The target is the zinc- or iron-chelating domain protein from Candidatus Micrarchaeota, and the sequence shown may be only one domain of it. The surface the binder covers is mostly greasy: isoleucine, proline, phenylalanine and tryptophan side chains spread over strands, loops and the end of a helix. Acidic residues interrupt it, so a binder here has to cover hydrophobic ground and also handle negative charge.

The binder is a nanobody, a single antibody domain that reaches its target through three loops, CDR1 to CDR3, with help from the framework between them. Structures and outcomes alike are computed, not measured: each effect comes from comparing how a structure prediction model scores the interface of two designs. Whether any of these proteins binds in reality is unknown.

Target sequence: MGSCLQSGKCCTSFGVCVTPFDLLRISKAIGLKPEDIVQFIPEPPNRERTEPAVIVDTGKFLMVLKWKKELICMFYSGSGCNIYEDRPMLCRTYPFCLKNGKFSEMKSRVCPSSWIPEAMEKKQYLADLKQYEKEVMAYRLMVEKWNGKGGGSFIGFLKYSIKEAKKLSKLF
Starting nanobody: EVQLVESGGGQVETGGSLRLSCQASGSNFDDLLLAWFRQRPGKEREFVATISPLGRYITYGSSVKGRFTISRDNAKSTVYLQMNSLKPEDTAVYYCYASRGITPSWGQGTQVTVSS

Predicted structure:
Amino acid sequence: MGSCLQSGKCCTSFGVCVTPFDLLRISKAIGLKPEDIVQFIPEPPNRERTEPAVIVDTGKFLMVLKWKKELICMFYSGSGCNIYEDRPMLCRTYPFCLKNGKFSEMKSRVCPSSWIPEAMEKKQYLADLKQYEKEVMAYRLMVEKWNGKGGGSFIGFLKYSIKEAKKLSKLF
Amino acid sequence: EVQLVESGGGQVETGGSLRLSCQASGSNFDDLLLAWFRQRPGKEREFVATISPLGRYITYGSSVKGRFTISRDNAKSTVYLQMNSLKPEDTAVYYCYASRGITPSWGQGTQVTVSS
């Protein structure tokens, strides 16, 4: 039992999906612009992540953190996350999720399989999962509006979604 | 800027094979994320396959997994799509795609036609 061991396996195993709410927090914390933090990758099939795909040039893409080396998150130091306190909500909650409002685990888990959170830590994970759900829902609506207008460019989407997230962050 | 030129398209019978090539120029090929997309008649452009700069991240669309293989040759600045066990449903214009961060590049496309 315990908390995230900072094993680095999720930081080095897949693209870390983000929302513009995540980008606002990270940019504020470390002073980098969103366009210096993210990349867009083609949407893979059968993904467990809840973040929606964005239409750009008629293709579907996921907004993820940049890699400093392929599959290695730009913020992974080799011993932990350089922005641990400001991690994307996906990273704060992985490998856990909500199913029908209830605490659960994701099917594809790269974390060491033997750990589960203690009661106090589970309370924090639940709070983070609820916040993640709110942010992803808001992001999904932003993406639906963007896609419904036929999409656009990556930089256009980034500017649009950051502007929308700034407005909504005042309500959270 | 990256310029992408596809080749290797053509007509082939059901069950046949075809290999598409995409030559990149104008930029450092080694740091590009590369992909293939296709647009079937009357459909939206859809994802086919992607390969990361060092080849550690490779994914395929559900309808082509097991039949198609993406690969890259960094020395020749070329990405390939080996298409086996072709079906009429694979008839489409195939587009090469490259990106660096938030800067995408697309090829002009190459036609693949799979006849019954």

Residues are numbered sequentially along each chain as shown, not by an antibody scheme. In the starting model, binder residues L33 in CDR1 and Y57 in CDR2 lie against the target's I41 and W67. The CDR2 stretch from S52 to R56 gathers around the target's E70. In CDR3, I102 sits among the target's E35, V38, F40 and I155, while P104 touches F154. The framework adds R45, hydrogen-bonded to the target's T58, and W106, hydrogen-bonded to D57. Each variant below is compared with the parent sequence, meaning the best design so far.

The first variant carries the substitution I102L, in CDR3. I102 packs against the target's E35, V38, F40 and I155, a largely hydrophobic pocket with one acid at its edge. The variant is superior by the score, so L102 enters the parent sequence. The new leucine keeps E35, F40 and I155, gives up V38 and picks up F154. The two side chains are equally greasy and similar in size, so the gain probably reflects a slightly different fit, not a new kind of chemistry.

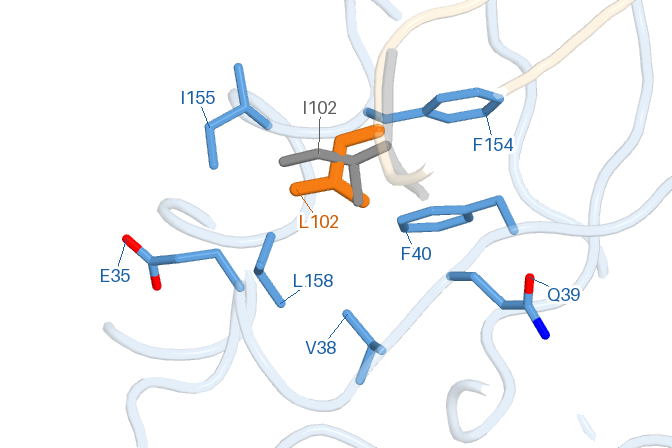
Close-up of I102L, with the old side chain in gray, the new one in orange and the target's E35, V38, Q39, F40, F154, I155 and L158 in blue. These views use one predicted model apiece and draw its polar contacts as dashes; the text goes by what most predictions agree on, which may be fewer bonds.

Next comes L33K, in CDR1. In the parent sequence L33 rests on the target's I41, P42 and W67, all hydrophobic. The variant is predicted to bind far more weakly, and the parent sequence stands. The model no longer places K33 against the target with any confidence, so there are no new contacts to read. A likely reason is charge: lysine's positive end finds no partner among the three residues that L33 covers.

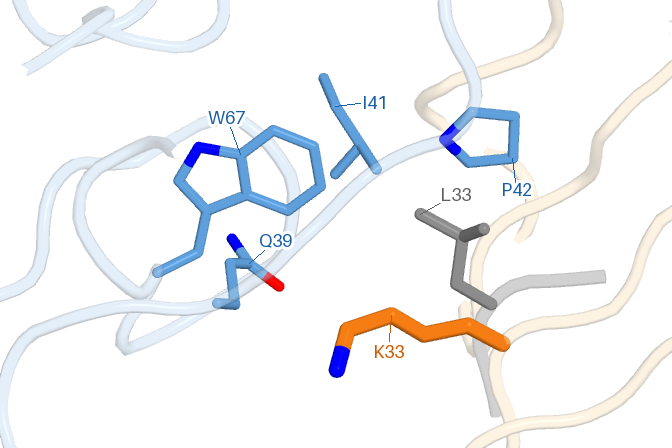
Close-up of L33K beside the target's Q39, I41, P42 and W67.

Y57N moves to CDR2. Y57 lays its aromatic ring against the target's I41, W67 and L71. With asparagine there, predicted binding is greatly reduced, and the substitution is not kept. The predicted arrangement around N57 is too uncertain to interpret. Asparagine is small and polar, so it probably cannot replace the broad hydrophobic cover that tyrosine gives.

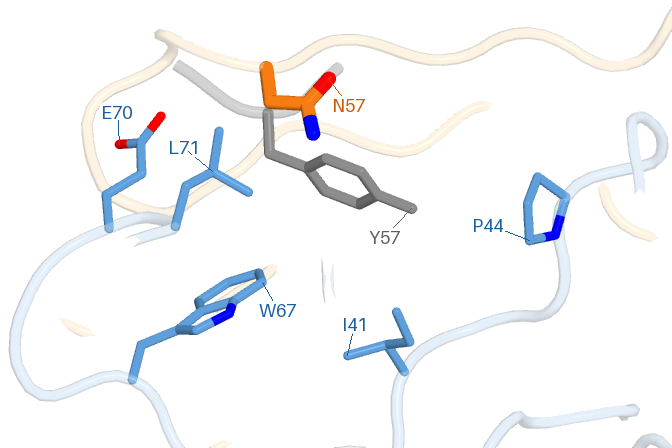
Close-up of Y57N with the target's I41, P44, W67, E70 and L71.

The neighboring position is next, with R56W. R56 packs on the target's E70 and also forms a hydrogen bond to it through its own backbone. An arginine beside a glutamate looks like a natural pairing, and the substitution trades that positive charge for a large aromatic ring. The outcome is a large predicted gain, and W56 joins L102 in the parent sequence. W56 keeps the backbone hydrogen bond and the packing on E70, and adds packing on the target's K69. The inference is that broad aromatic surface is worth more here than arginine's charge.

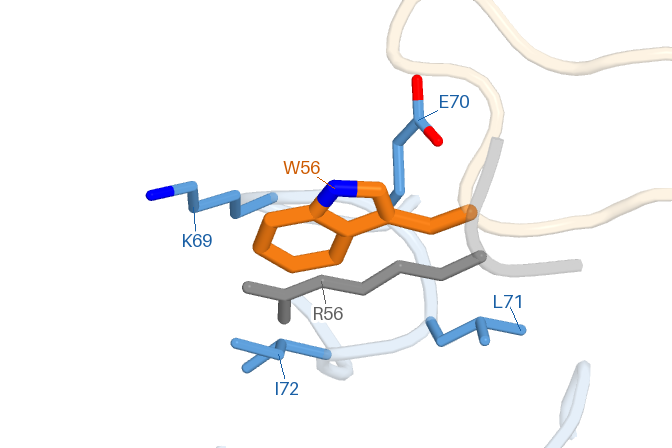
Close-up of R56W with the target's K69, E70, L71 and I72.

S52Y also lies in CDR2. S52 is a small residue that packs on the target's E70 and hydrogen-bonds to it. The tyrosine variant is far inferior by the score, and S52 stays. No trustworthy placement emerges for Y52, so its contacts cannot be described. Tyrosine is much larger than serine, and lack of room is the simplest explanation.

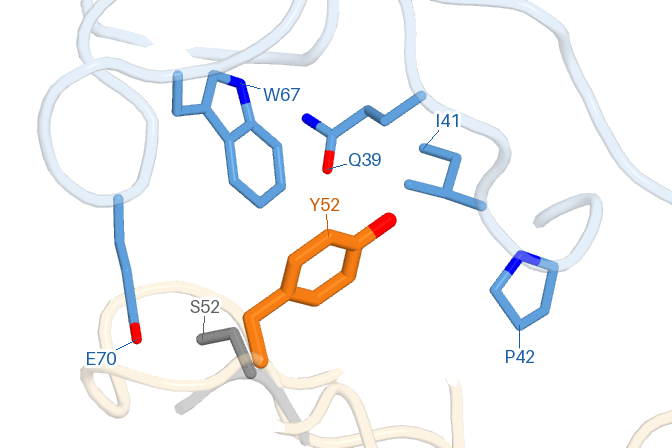
Close-up of S52Y, the variant laid onto the earlier design's pose, with the target's Q39, I41, P42, W67 and E70.

G55H tests a glycine in the same loop. G55 has no side chain to offer, and its contribution is a backbone hydrogen bond to the target's E70. The histidine variant shows a large predicted loss, so the parent sequence is unchanged. H55 makes only slight contact with E70, and the backbone hydrogen bond is gone. The added side chain probably disturbs the close approach that glycine allows.

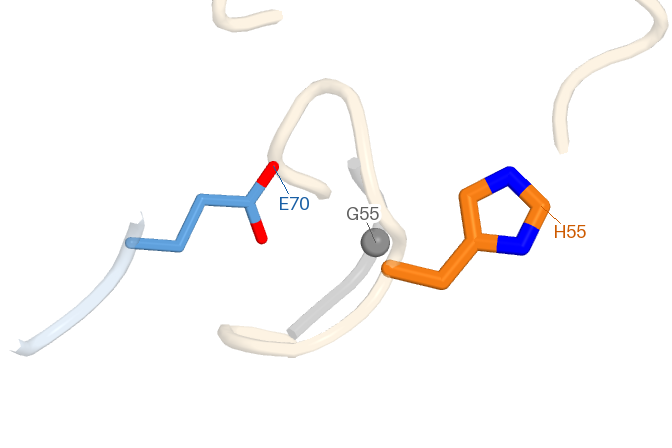
Close-up of G55H with the target's E70.

Y57N now returns, this time in a parent sequence that carries W56 as well as L102. Y57 still packs on the target's I41, W67 and L71. The variant is predicted to bind much more weakly than its parent, and Y57 remains. Again the model gives no reliable position for N57. The new tryptophan next door does not compensate, which fits the idea that a small polar side chain leaves hydrophobic surface poorly covered.

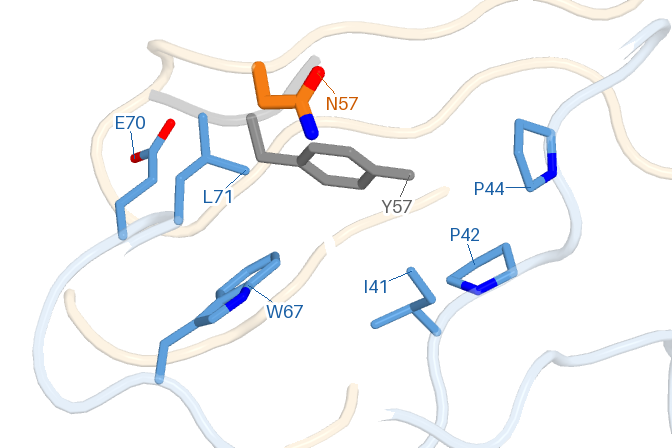
Close-up of Y57N in the later parent sequence, with the target's I41, P42, P44, W67, E70 and L71.

Y57L asks a finer question at the same position: is greasiness enough without the ring? The starting contacts are the same three, I41, W67 and L71 on the target. By the score the variant is far inferior, and it is set aside. This time the contacts can be read. L57 holds on to L71 and forms a backbone hydrogen bond to E70, and the binder's T59 gains packing on the target's P44, but I41 and W67 are no longer covered. Leucine is hydrophobic but smaller than tyrosine and has no ring, so reach or aromatic character probably matters here.

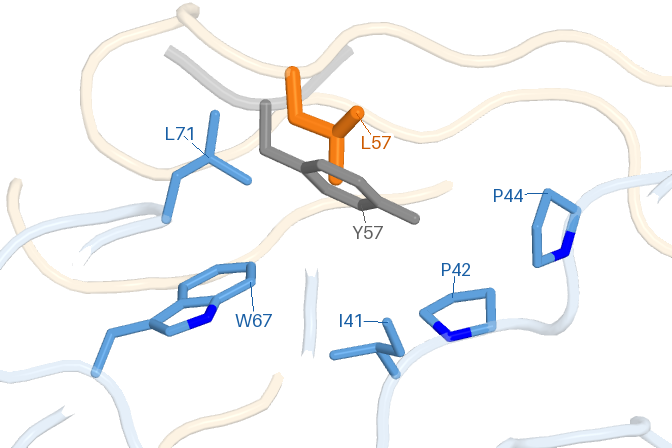
Close-up of Y57L with the target's I41, P42, P44, W67 and L71.

W56E replaces the tryptophan now in the parent sequence. W56 packs on the target's K69 and E70 and keeps its backbone hydrogen bond to E70. Predicted binding falls steeply with glutamate, and W56 stays. The model loses a dependable pose around E56. Glutamate could in principle attract K69, but it also sets a negative charge near E70 and removes the aromatic surface, a combination that likely costs more than it gives.

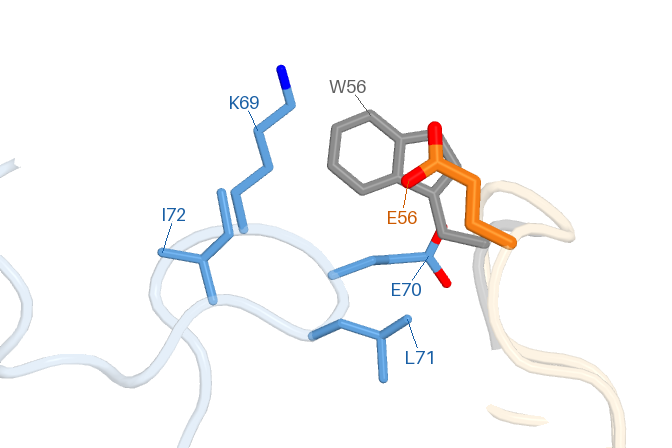
Close-up of W56E with the target's K69, E70, L71 and I72.

The next variant has two substitutions, A35L in CDR1 and L102D in CDR3. A35 makes only marginal contact with the target's P42, while L102 packs on E35, F40, F154 and I155. Together they give a large predicted loss, and neither is carried forward. Neither new residue is placed with confidence. An acid at 102 would sit near the target's own E35 and among hydrophobic residues, which is a plausible problem, but this variant cannot say how much of the loss belongs to either change.

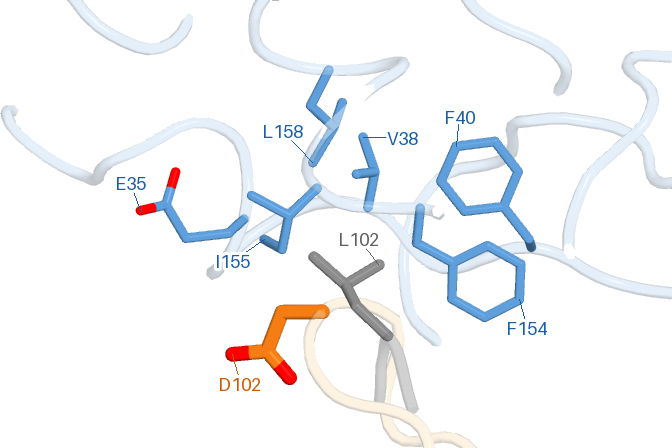
Close-up of L102D with the target's E35, V38, F40, F154, I155 and L158.

L33F comes back to CDR1 with a hydrophobic replacement. In the current parent sequence L33 packs on the target's P42. The phenylalanine variant is predicted to bind far more weakly, so leucine is retained. F33 has no clear modelled position. Since phenylalanine is as greasy as leucine, polarity cannot be the explanation; its larger, rigid ring may simply not fit.

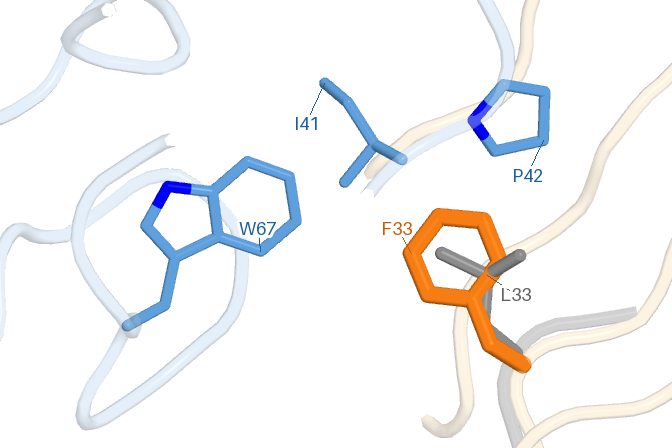
Close-up of L33F with the target's I41, P42 and W67.

A35Y places a large aromatic residue where the small A35 just grazes the target's P42. The variant is far inferior by the score, and A35 is kept. Y35 cannot be located reliably against the target. Here the substitution stands alone, so the predicted loss belongs to it, and the jump in size from alanine to tyrosine is the likeliest cause.

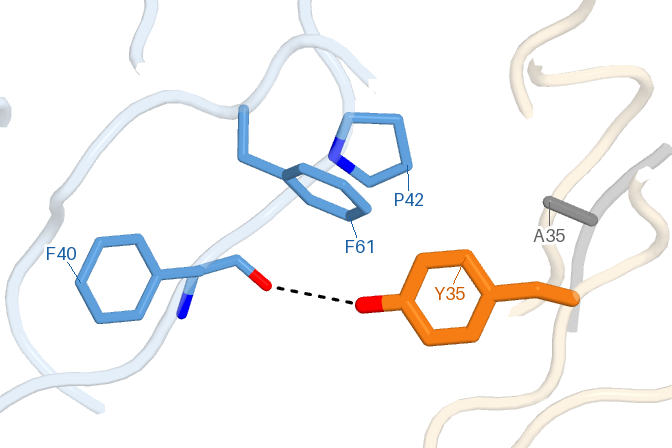
Close-up of A35Y with the target's F40, P42 and F61.

P104Y turns to the end of CDR3. P104 packs on the target's F154 and on nothing else. With tyrosine, predicted binding is improved, and Y104 joins L102 and W56 in the parent sequence. Y104 still packs on F154 and extends to the target's V56 and S153. Elsewhere, the binder's R45 gains a backbone hydrogen bond to T58, Y97 reaches F154 and W106 reaches F61, while Y57 loses I41. The larger aromatic side chain probably helps by covering more of this partly hydrophobic area.

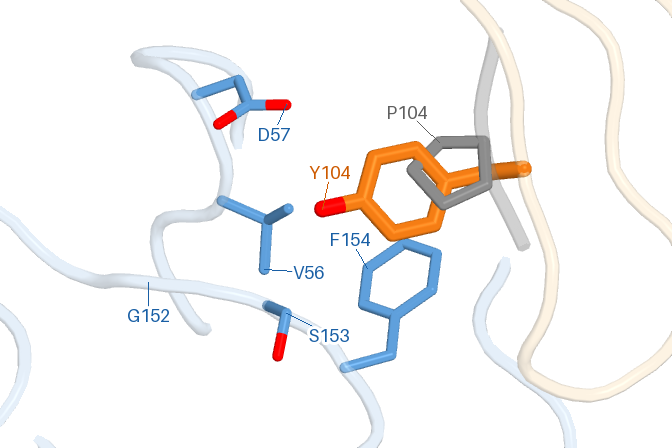
Close-up of P104Y with the target's V56, D57, G152, S153 and F154.

Another pair follows: S52G in CDR2 and L102I in CDR3, the latter restoring the starting residue. S52 packs on and hydrogen-bonds to the target's E70; L102 packs on E35, F40, F154 and I155. The variant is superior by the score, and both substitutions are carried forward. G52 has only a faint contact with E70, and I102 keeps E35, F40 and I155 but not F154. Meanwhile the binder's Y57 gains packing on E70 and a backbone hydrogen bond to it. That may offset what serine gave up, though the pair does not show which substitution earns the gain.

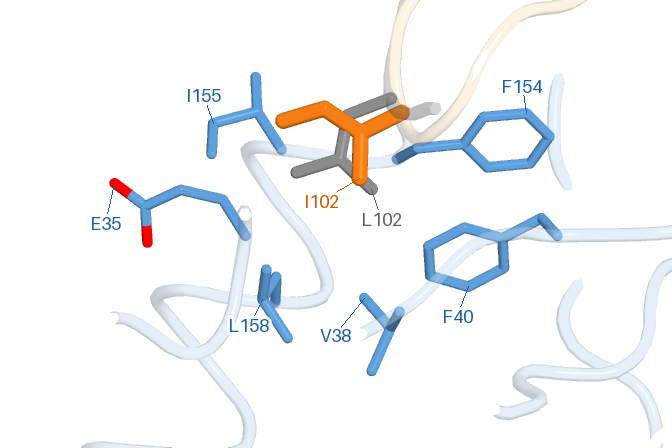
Close-up of L102I with the target's E35, V38, F40, F154, I155 and L158.

Y57E tries an acid at a now familiar position. Y57 packs on the target's W67, E70 and L71, with its backbone hydrogen-bonded to E70. The result is a large predicted loss, and Y57 is retained. No confident arrangement is modelled for E57. A negative side chain facing E70 and the hydrophobic W67 and L71 is likely to be poorly matched.

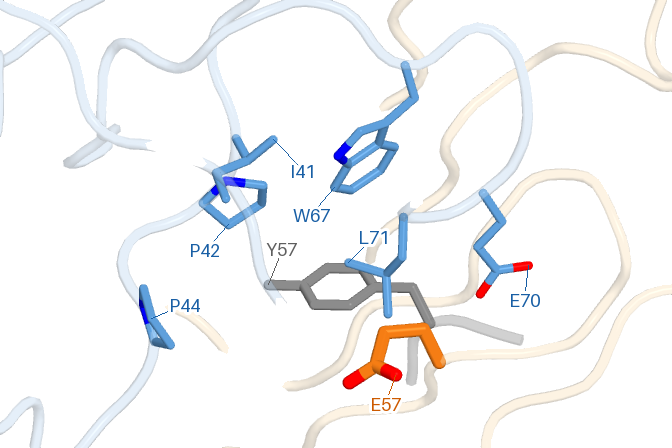
Close-up of Y57E with the target's I41, P42, P44, W67, E70 and L71.

G52S and Y104P are made together, and each restores the starting residue at its position. G52 only brushes the target's E70, while Y104 packs on V56 and F154. The double variant is predicted to bind much more weakly, so G52 and Y104 stay. S52 regains its hydrogen bond and packing on E70, P104 keeps F154 but loses V56, and I102 gains F154. Y57, however, loses both its packing on E70 and its backbone hydrogen bond there. The recovered serine contact evidently does not make up the difference, but the loss cannot be divided between the two substitutions.

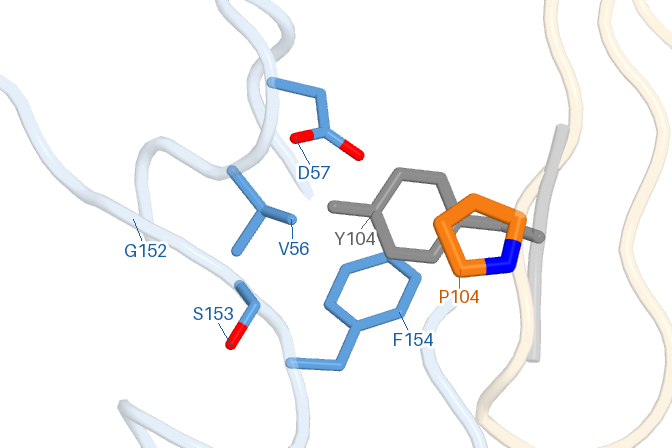
Close-up of Y104P with the target's V56, D57, G152, S153 and F154.

G55N revisits the CDR2 glycine, whose backbone hydrogen-bonds to the target's E70. The asparagine variant is far inferior by the score and is not adopted. N55 has no lasting contact with the target, and the hydrogen bond disappears. W56 also loses K69. There are gains elsewhere, with L33 reaching I41 and W67 and P53 reaching W67, yet they do not rescue the score. As with histidine, any added side chain may be enough to disrupt this close contact.

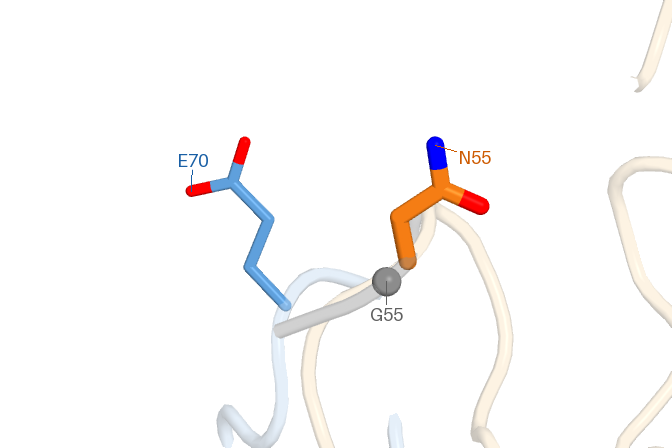
Close-up of G55N with the target's E70.

G52K puts a long, positively charged side chain where G52 lightly touches the target's E70. On charge alone, lysine and glutamate should attract. Predicted binding is nonetheless strongly reduced, and G52 remains. K52 has no dependable modelled position. Size is the likelier obstacle, since lysine is far bulkier than the glycine it replaces.

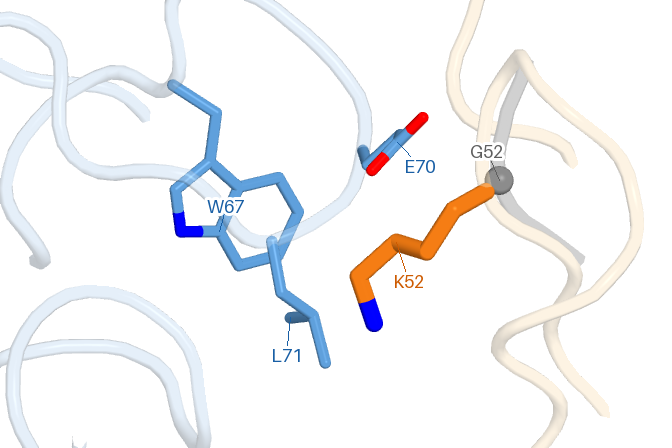
Close-up of G52K with the target's W67, E70 and L71.

The best design overall is therefore the parent sequence that came out of the S52G and L102I pair. It differs from the starting nanobody by S52G, R56W and P104Y, with I102 back to its original identity, and its predicted gain over the start is large.

Best sequence: EVQLVESGGGQVETGGSLRLSCQASGSNFDDLLLAWFRQRPGKEREFVATIGPLGWYITYGSSVKGRFTISRDNAKSTVYLQMNSLKPEDTAVYYCYASRGITYSWGQGTQVTVSS

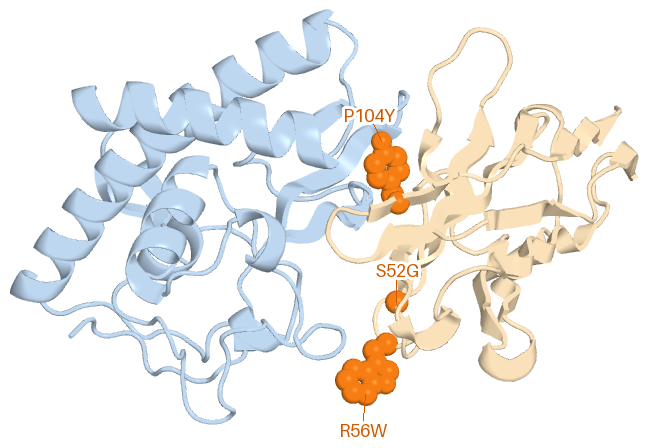
The whole final complex, with the target in pale blue, the binder in pale orange and the side chains that differ from the start as orange spheres.

What does this target want from a binder? The predictions favor a CDR2 loop that sits closely around the target's E70. At 57 they favor tyrosine: asparagine, leucine and glutamate all do far worse, so neither small size, greasiness without a ring, nor negative charge is a good substitute. At 56 they favor a broad aromatic, with tryptophan well ahead of arginine and glutamate a poor choice. At 55 they favor glycine, whose backbone hydrogen bond to E70 vanishes with either histidine or asparagine.

Position 52 appears to need a small residue. Tyrosine and lysine each fail on their own by a wide margin, but the preference for glycine over serine is less certain, because both exchanges between them came with a change in CDR3. In CDR1, leucine at 33 is favored over lysine and phenylalanine, and alanine at 35 over tyrosine; leucine at 35 was tried only alongside another substitution.

In CDR3, position 102 suits an aliphatic side chain facing the target's F40 and I155. Leucine beats isoleucine in the one direct comparison, yet isoleucine sits in the best design, so the choice between them may depend on the surrounding sequence. Aspartate there looks unpromising, though it was never tested alone. At 104, tyrosine is favored over proline, probably for its wider cover around F154.

The broader lesson is to avoid judging a position by charge alone. Next to the acidic E70, the predictions favor tryptophan over arginine at 56 and glycine over lysine at 52. Here, close fit and hydrophobic cover seem to count for more than an obvious salt bridge, and that remains a computed expectation until someone measures binding.